# Side-chain edits in a minibinder against a Myxococcia PTS EIIA protein

## The target surface

The binder covered a surface of mixed character on a PTS EIIA type-2 domain-containing protein from Myxococcia. A polar patch of histidine and arginine lay between exposed loops and a helix bearing proline, leucine and alanine side chains. All structures and outcomes reported here came from a structural model and are plausible predictions that have not been checked by experiment.

Target sequence: MLAELLHPERVRVGLELADKEAALRAVAALLTMPEGTANEEAVYDVLLERERLASTGVGSGVAIPHGRYDGVAELRAAVAVCPAGVDFNAVDGLPVKIFVAIIGPRSMPQKHLAALAGVSRVLRDTVKRAALLNAVDNAEAYGALVDA

Starting binder, 93 residues: SRPLTKEELVLKRSLIYAKDAAKAGKEGDEFSVYDNLGAMFIVLIISGVKSLEDADKSRRQAKVAEKAIKAAKKGDEKELKRLVRELFKIKNE

Binder helix 1 lay against the target loops around Ser55 and Val91, while helix 2 followed the target helix from Pro109 to Arg124. Each candidate carried binder edits chosen by a script and was compared with the baseline, the best design up to that point. Edits were carried forward only when a candidate became the baseline.

## The two helices and the adjoining loop

Candidate 1 combined p.Arg13Leu in helix 1 with p.Asp35Glu in helix 2 and was strongly disfavored by the calculation. Binder Arg13 had hydrogen-bonded to the target backbone at Ser55 and Asn89. Binder Asp35 had formed a salt bridge with target Arg50 and hydrogen bonds with target His66 and His112. The candidate could not be placed reliably. A leucine side chain cannot donate hydrogen bonds, and glutamate may be too long for the polar patch, so either edit could have been responsible.

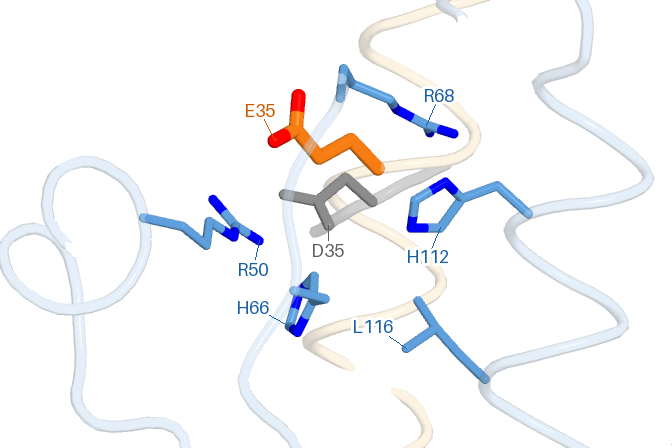
The p.Asp35Glu edit is shown with the old side chain in gray, the new one in orange, and target Arg50, His66 and His112 in blue. Here and below, any dashes link polar atoms that lie close in one sampled model; only those that persist from model to model count as bonds in the text.

Candidate 2, with p.Phe31Leu and p.Tyr34Ala in helix 2, was also heavily disfavored. Binder Phe31 had nestled among target Gly67, Arg68, Pro105, Arg106, Pro109 and His112, while binder Tyr34 had covered target Pro109, Gln110 and Leu113. No dependable complex emerged, possibly because the smaller side chains could not replace the broad faces of the rings.

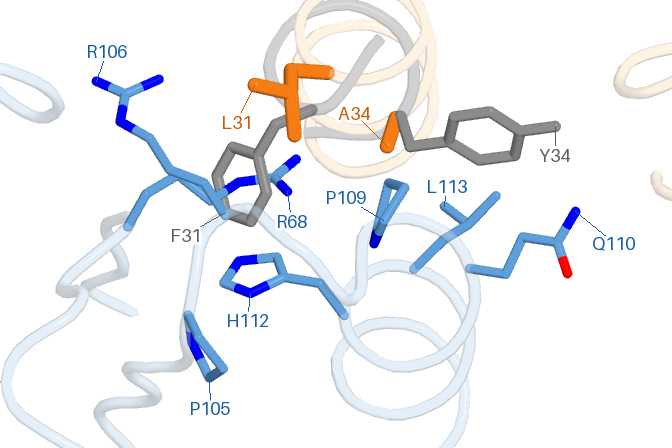
The p.Phe31Leu and p.Tyr34Ala edits appear beside target Arg68, Pro109, His112 and Leu113.

Candidate 3 carried only p.Gly48Tyr, in the loop after helix 2, and the calculation disfavored it by a wide margin. The glycine had merely grazed target Arg124, and tyrosine found no consistent partner. The contacts did not explain the loss, although the loop may need a backbone shape that glycine adopts more easily.

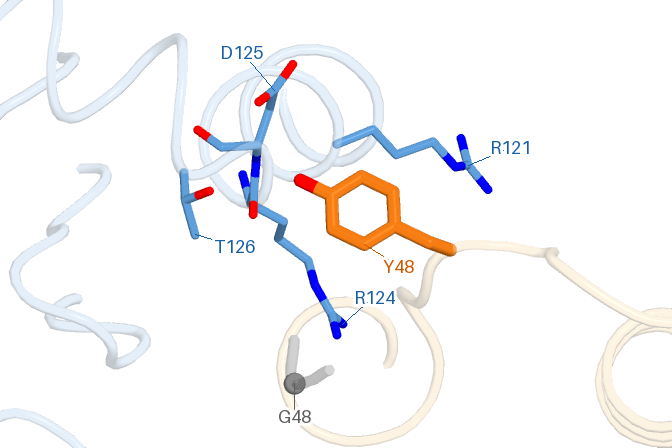
The p.Gly48Tyr edit is drawn near target Arg121, Arg124 and Asp125, with the old binder superimposed on the new pose.

## Aromatic positions on the binding face

Candidate 4 paired p.Phe31Tyr with p.Ile46Glu, at opposite ends of helix 2, and was disfavored. The tyrosine hydrogen-bonded to target His112 and the Arg68 backbone but lost contact with target Gly67, Pro105 and Pro109. The glutamate exchanged packing against target Ala117, Ser120 and Arg121 for a salt bridge with target Arg124, and binder Arg13 lost its bonds to the target backbone. The new polar contacts apparently did not repay these losses.

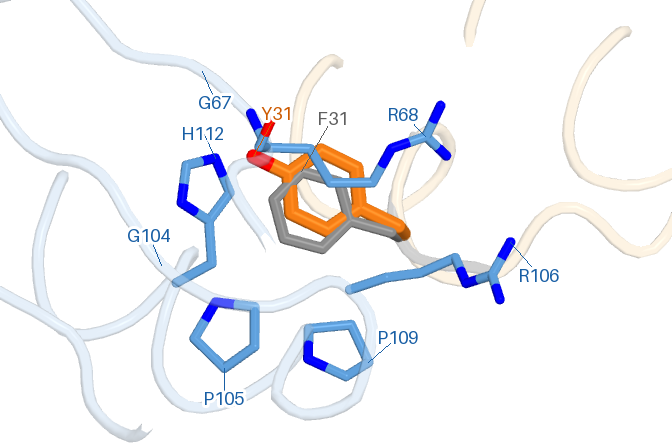
The p.Phe31Tyr edit is shown among target Arg68, Arg106, Pro109 and His112.

The calculation disfavored p.Tyr34His, the sole edit in candidate 5. Histidine lay against target Pro109, Gln110 and Leu113, just as tyrosine had. The contacts therefore offered no explanation, but a smaller, more polar ring may cover proline and leucine less well.

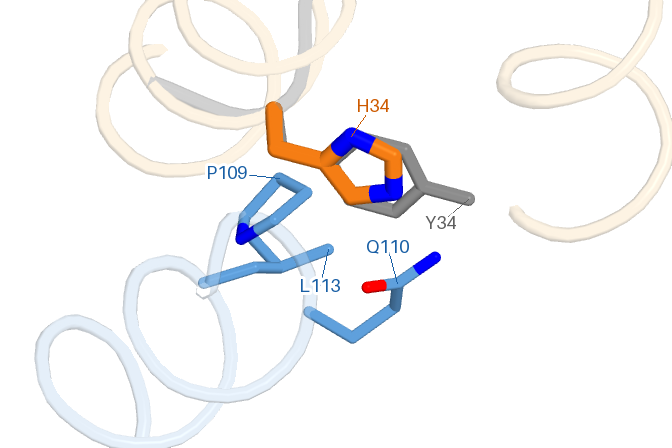
Target Pro109, Gln110 and Leu113 are drawn around p.Tyr34His.

Candidate 6 introduced p.Tyr17His in helix 1 and was favored, becoming the baseline. Tyrosine had rested on target Ala54 and hydrogen-bonded to the Ser55 backbone, whereas histidine only brushed Ala54. Elsewhere, binder Asp35, Ile42 and Ile45 gained packing against target Arg50, Ile64 and Ala117, respectively. Binder Arg13 lost its bond to target Asn89, and binder Phe31 drew away from target Gly67 and Pro105. The smaller ring may have helped indirectly, by letting helix 2 settle differently.

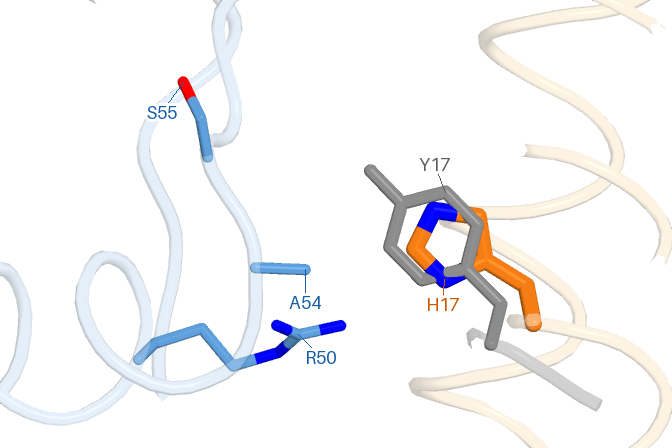
The p.Tyr17His edit appears with target Arg50, Ala54 and Ser55.

## Along helix 2

Candidate 7 added p.Phe31Arg and p.Ile46Thr to this baseline and was strongly disfavored, with no trustworthy placement. Binder Phe31 had lain against target Arg68 and Arg106, which might repel another arginine. Binder Ile46 had by now shifted onto target Val58, Ser120 and Leu123, where threonine would offer less nonpolar surface.

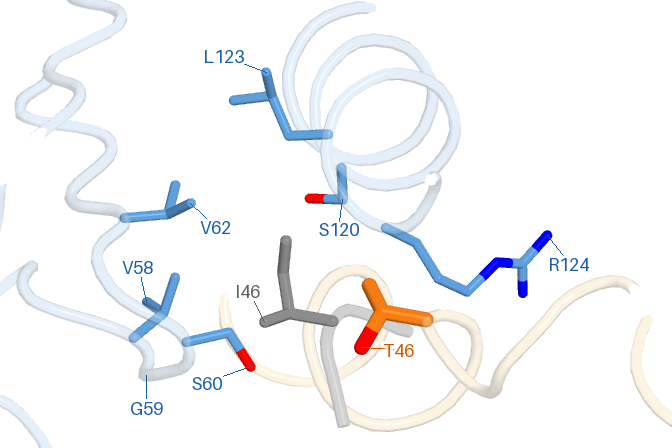
The p.Ile46Thr edit is shown near target Val58, Ser120 and Leu123, with the candidate superimposed on the earlier design's pose.

In candidate 8, p.Tyr34Phe and p.Asp35Gln were together sharply disfavored, and the binder's position became uncertain. Phenylalanine retained the ring that had covered target Pro109 and Leu113. Glutamine, however, removed the charge that had paired with target Arg50 and lengthened the side chain beside the target histidines. It seemed the likelier cause, though the edits were not separated.

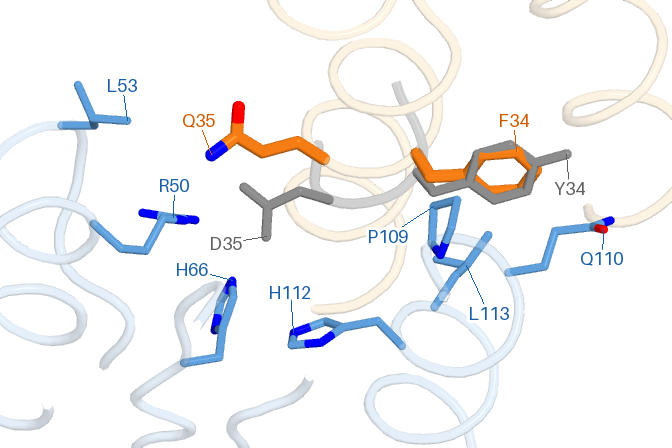
The p.Asp35Gln and p.Tyr34Phe edits are drawn with target Arg50, His66, Pro109, His112 and Leu113.

Candidate 9 joined p.Phe31Tyr to p.Gly48Gln, a pairing the calculation greatly disfavored. Binder Phe31 had contacted target Arg68, Arg106, Pro109 and His112, while binder Gly48 had hardly reached target Arg124. No reliable new contacts could be assigned. An awkwardly placed hydroxyl or a less flexible loop could have contributed.

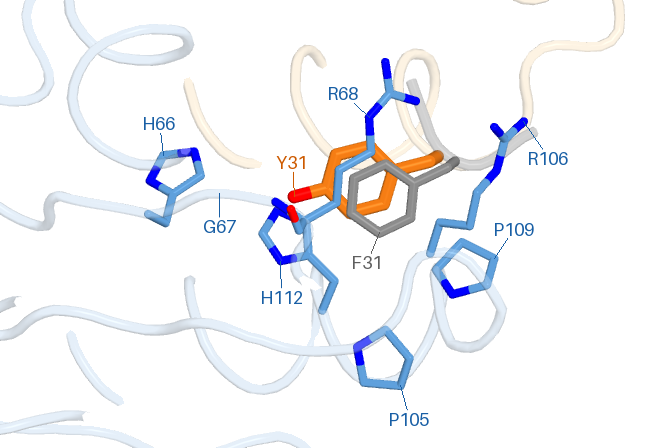
The p.Phe31Tyr edit appears beside target His66, Arg68, Pro109 and His112.

Candidate 10, carrying p.Phe31Tyr and p.Leu37Tyr, was likewise strongly disfavored. Binder Tyr31 kept the phenylalanine's partners, and Tyr37 settled against target Leu113, which the original leucine had only skimmed. Binder Tyr34 gained a hydrogen bond to target Gln110. However, binder Phe41 lost target Leu113, and binder Ile45 lost target Ala117 and Arg121, suggesting that the added bulk displaced existing packing.

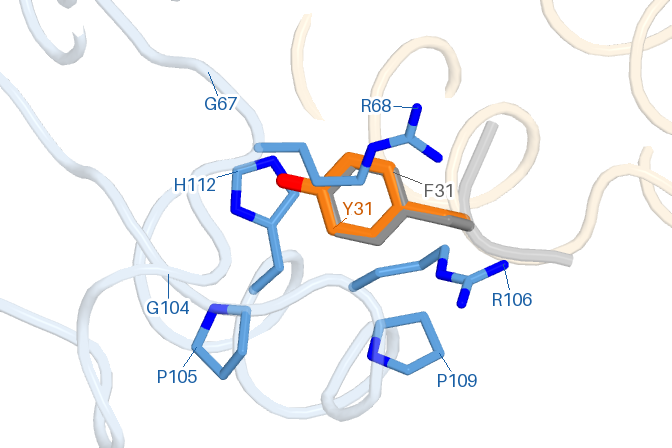
Target Arg68, Arg106, Pro109 and His112 are shown around p.Phe31Tyr.

With p.Tyr34Phe and p.Phe41Ile, candidate 11 was disfavored. Binder Phe34 kept the tyrosine's partners, but Ile41 scarcely reached target Leu113, where the ring had rested. Binder His17 and Arg13 gained hydrogen bonds to target Arg50 and the Asn89 backbone, respectively, while binder Asp35 lost its packing against Arg50. Poorer coverage of the target leucine was a plausible cause, although the missing hydroxyl could also have mattered.

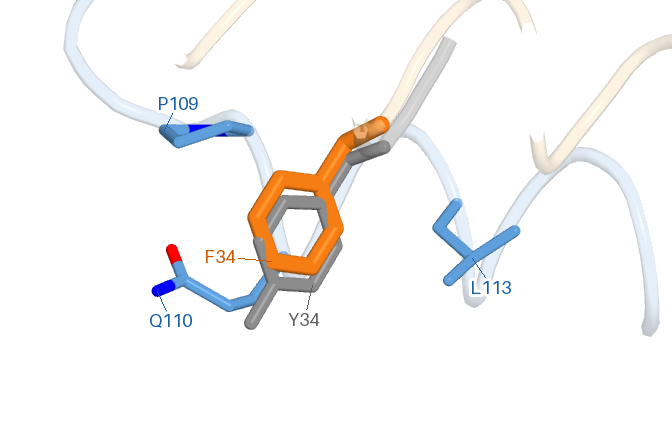
The p.Tyr34Phe edit is drawn with target Pro109, Gln110 and Leu113.

Candidate 12 comprised p.Asp35Glu and p.Ile46Leu, and the calculation heavily disfavored it. Leucine kept the isoleucine's partners and added target Val62 and Arg124. Glutamate still touched target Arg50, His66 and His112, but without the salt bridge or hydrogen bonds that aspartate had made. As in candidate 1, keeping the negative charge was not enough, which suggested that this site depended on side-chain length.

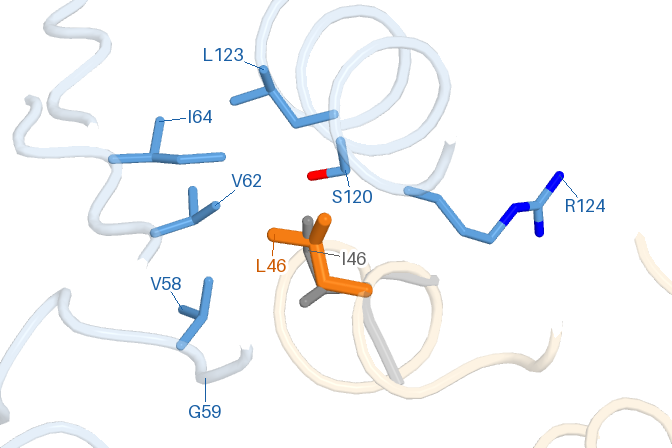
The p.Ile46Leu edit appears among target Val58, Val62, Ser120, Leu123 and Arg124.

Candidate 13 combined p.Asn36Tyr in helix 2 with p.Val49Gln in the following loop and was disfavored by a large margin. The original residues had made only glancing contact with target Arg50 and Arg124, respectively. No credible complex was obtained, so the cause remained unclear, though tyrosine may have crowded the polar patch.

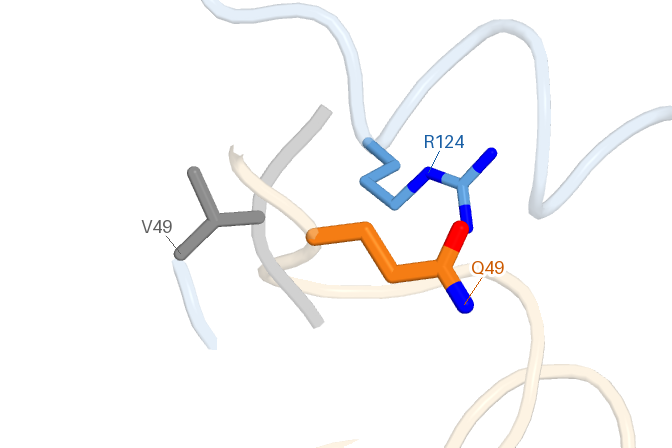
The p.Val49Gln edit is shown near target Arg124, with the candidate overlaid on the earlier design's pose.

The edits p.Glu30Asn and p.Ile45Trp left candidate 14 strongly disfavored. Asparagine largely gave up the glutamate's contact with target Pro109. Tryptophan left target Ala117 and Arg121 for Val58, Val62 and Leu123, and hydrogen-bonded to the Val58 backbone. Binder Ile46 meanwhile lost target Val58 and Ser120, so the large ring appeared to gain its contacts at its neighbor's expense.

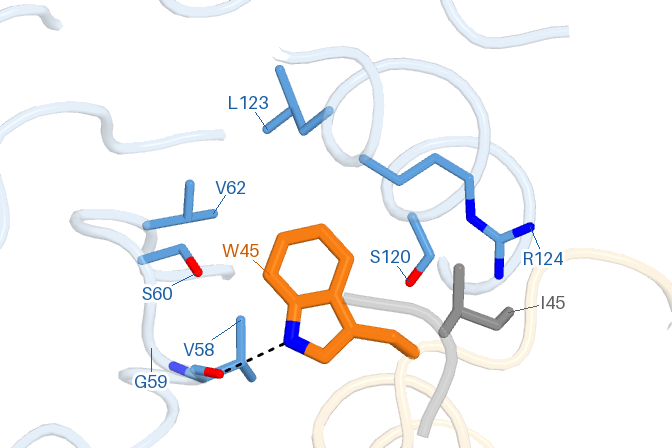
The p.Ile45Trp edit is drawn among target Val58, Val62, Ser120, Leu123 and Arg124.

Candidate 15 placed p.Ala39Leu and p.Phe41Val in the middle of helix 2 and was sharply disfavored, with no well-defined binding position. Binder Ala39 had lightly touched target Arg50 and Leu116, where leucine may not have had room. Valine would probably fall short of target Leu113, much as isoleucine had.

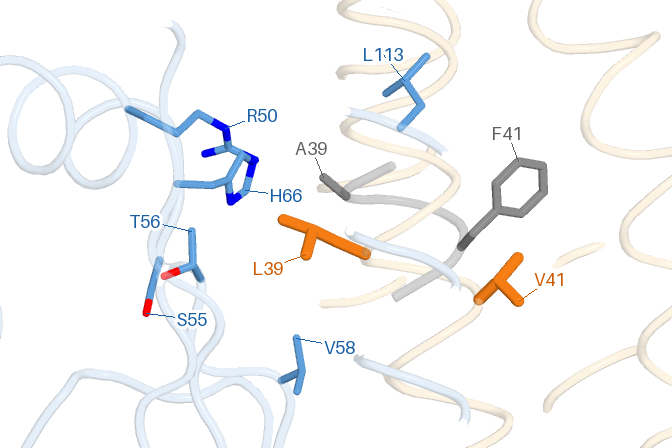
The p.Ala39Leu and p.Phe41Val edits appear with target Arg50, Val58, His66 and Leu113.

## Helix 1 and the flanks of the interface

Candidate 16 made p.Val10Ile and p.His17Phe in helix 1 and was disfavored. The new side chains turned marginal contacts with target Val91 and Ala54, respectively, into packing. However, binder Arg13 traded its bond to target Ser55 for one to Asn89, and binder Asp35 and Ile42 lost packing against target Arg50 and Ile64. This partly reversed the shifts in candidate 6, consistent with a larger ring at position 17 altering how the binder sat.

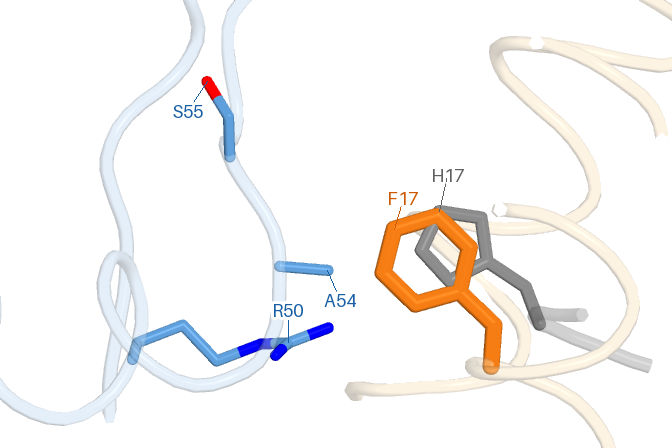
Target Arg50, Ala54 and Ser55 are shown beside p.His17Phe.

Candidate 17 paired p.Lys6Arg in helix 1 with p.Ile42Ser in helix 2, and the calculation favored it, making it the baseline. Lysine had simply rested against target Asp92, whereas arginine added a salt bridge to it and a hydrogen bond to target Ser60. Serine replaced packing against target Val58, Ile64 and Leu116 with hydrogen bonds to target Ser120 and the Leu116 backbone. Binder Arg13 regained its bond to target Asn89, and binder Val43 met target Val91. Better polar pairing at either edited site could have explained the gain.

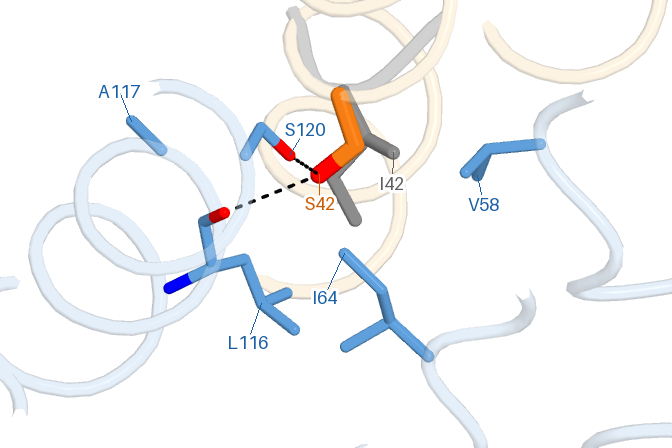
The p.Ile42Ser edit is drawn with target Val58, Ile64, Leu116 and Ser120.

Candidate 18, with p.Asp20Leu in helix 1 and p.Lys50Ile in the loop, was favored, and both edits were kept. Like the aspartate, leucine lay against target Leu53, but it offered a nonpolar match. Binder position 50 kept its backbone hydrogen bond to target Arg124 while shedding a positive charge near that arginine. New hydrogen bonds linked binder His17 to target Arg50 and the binder Ile45 backbone to target Arg124, and binder Leu52 reached target Arg121. Either edit may have supplied the benefit.

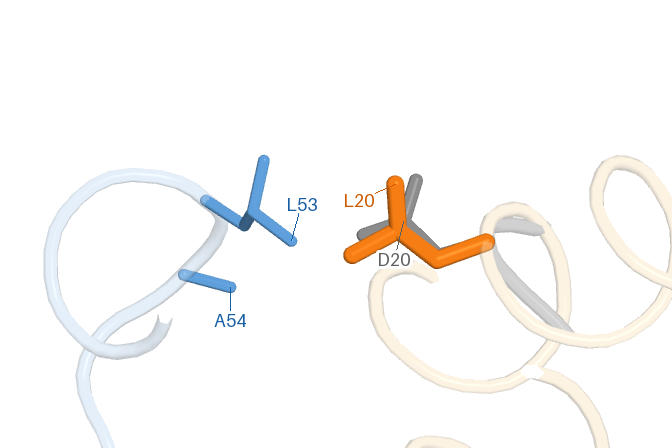
The p.Asp20Leu edit appears beside target Leu53 and Ala54.

## The interface as a whole

Candidate 18 was the best design overall, carrying p.Lys6Arg, p.Tyr17His, p.Asp20Leu, p.Ile42Ser and p.Lys50Ile. The calculation strongly favored it over the start, and its interface was predicted with confidence.

Final binder: SRPLTREELVLKRSLIHAKLAAKAGKEGDEFSVYDNLGAMFSVLIISGVISLEDADKSRRQAKVAEKAIKAAKKGDEKELKRLVRELFKIKNE

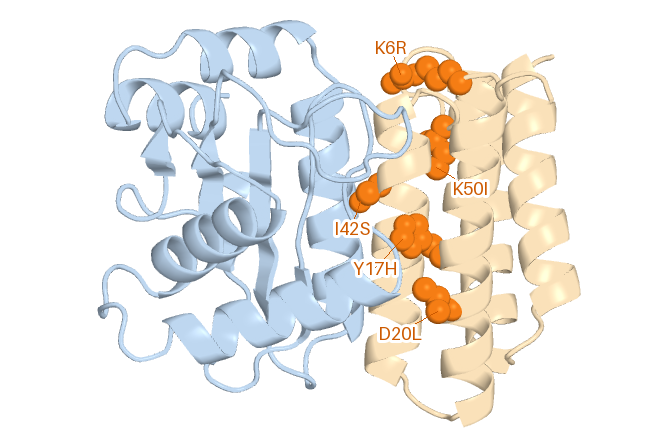
The whole final complex is shown with the target in pale blue, the binder in pale orange, and side chains that differ from the start as orange spheres.

On helix 2, the predictions favored a short acidic side chain, Asp35, facing target Arg50, His66 and His112. Around it they favored aromatic binder residues, with Phe31 between target Arg68 and Pro109, and Tyr34 and Phe41 over target Leu113. Farther along, the preferred binder offered a small polar Ser42 to target Ser120, while its aliphatic Ile45 and Ile46 covered target Ala117, Val58 and Leu123.

On helix 1, the predictions favored arginines at positions 6 and 13 to reach target Asp92 and the loop backbones, a compact His17 near target Arg50, and a nonpolar Leu20 against target Leu53. The preferred binder loop kept Gly48 and carried an uncharged Ile50. Only binder positions 17, 34 and 48 were edited alone, so the other preferences were inferred from paired edits.

The changes to avoid, according to the predictions, were lengthening binder Asp35, replacing Phe31 or Gly48, shrinking the side chains at 34 and 41, making position 46 polar, and adding bulk at 36, 37, 39 or 45. New contacts from a larger side chain tended not to help when they came at the cost of existing packing along helix 2.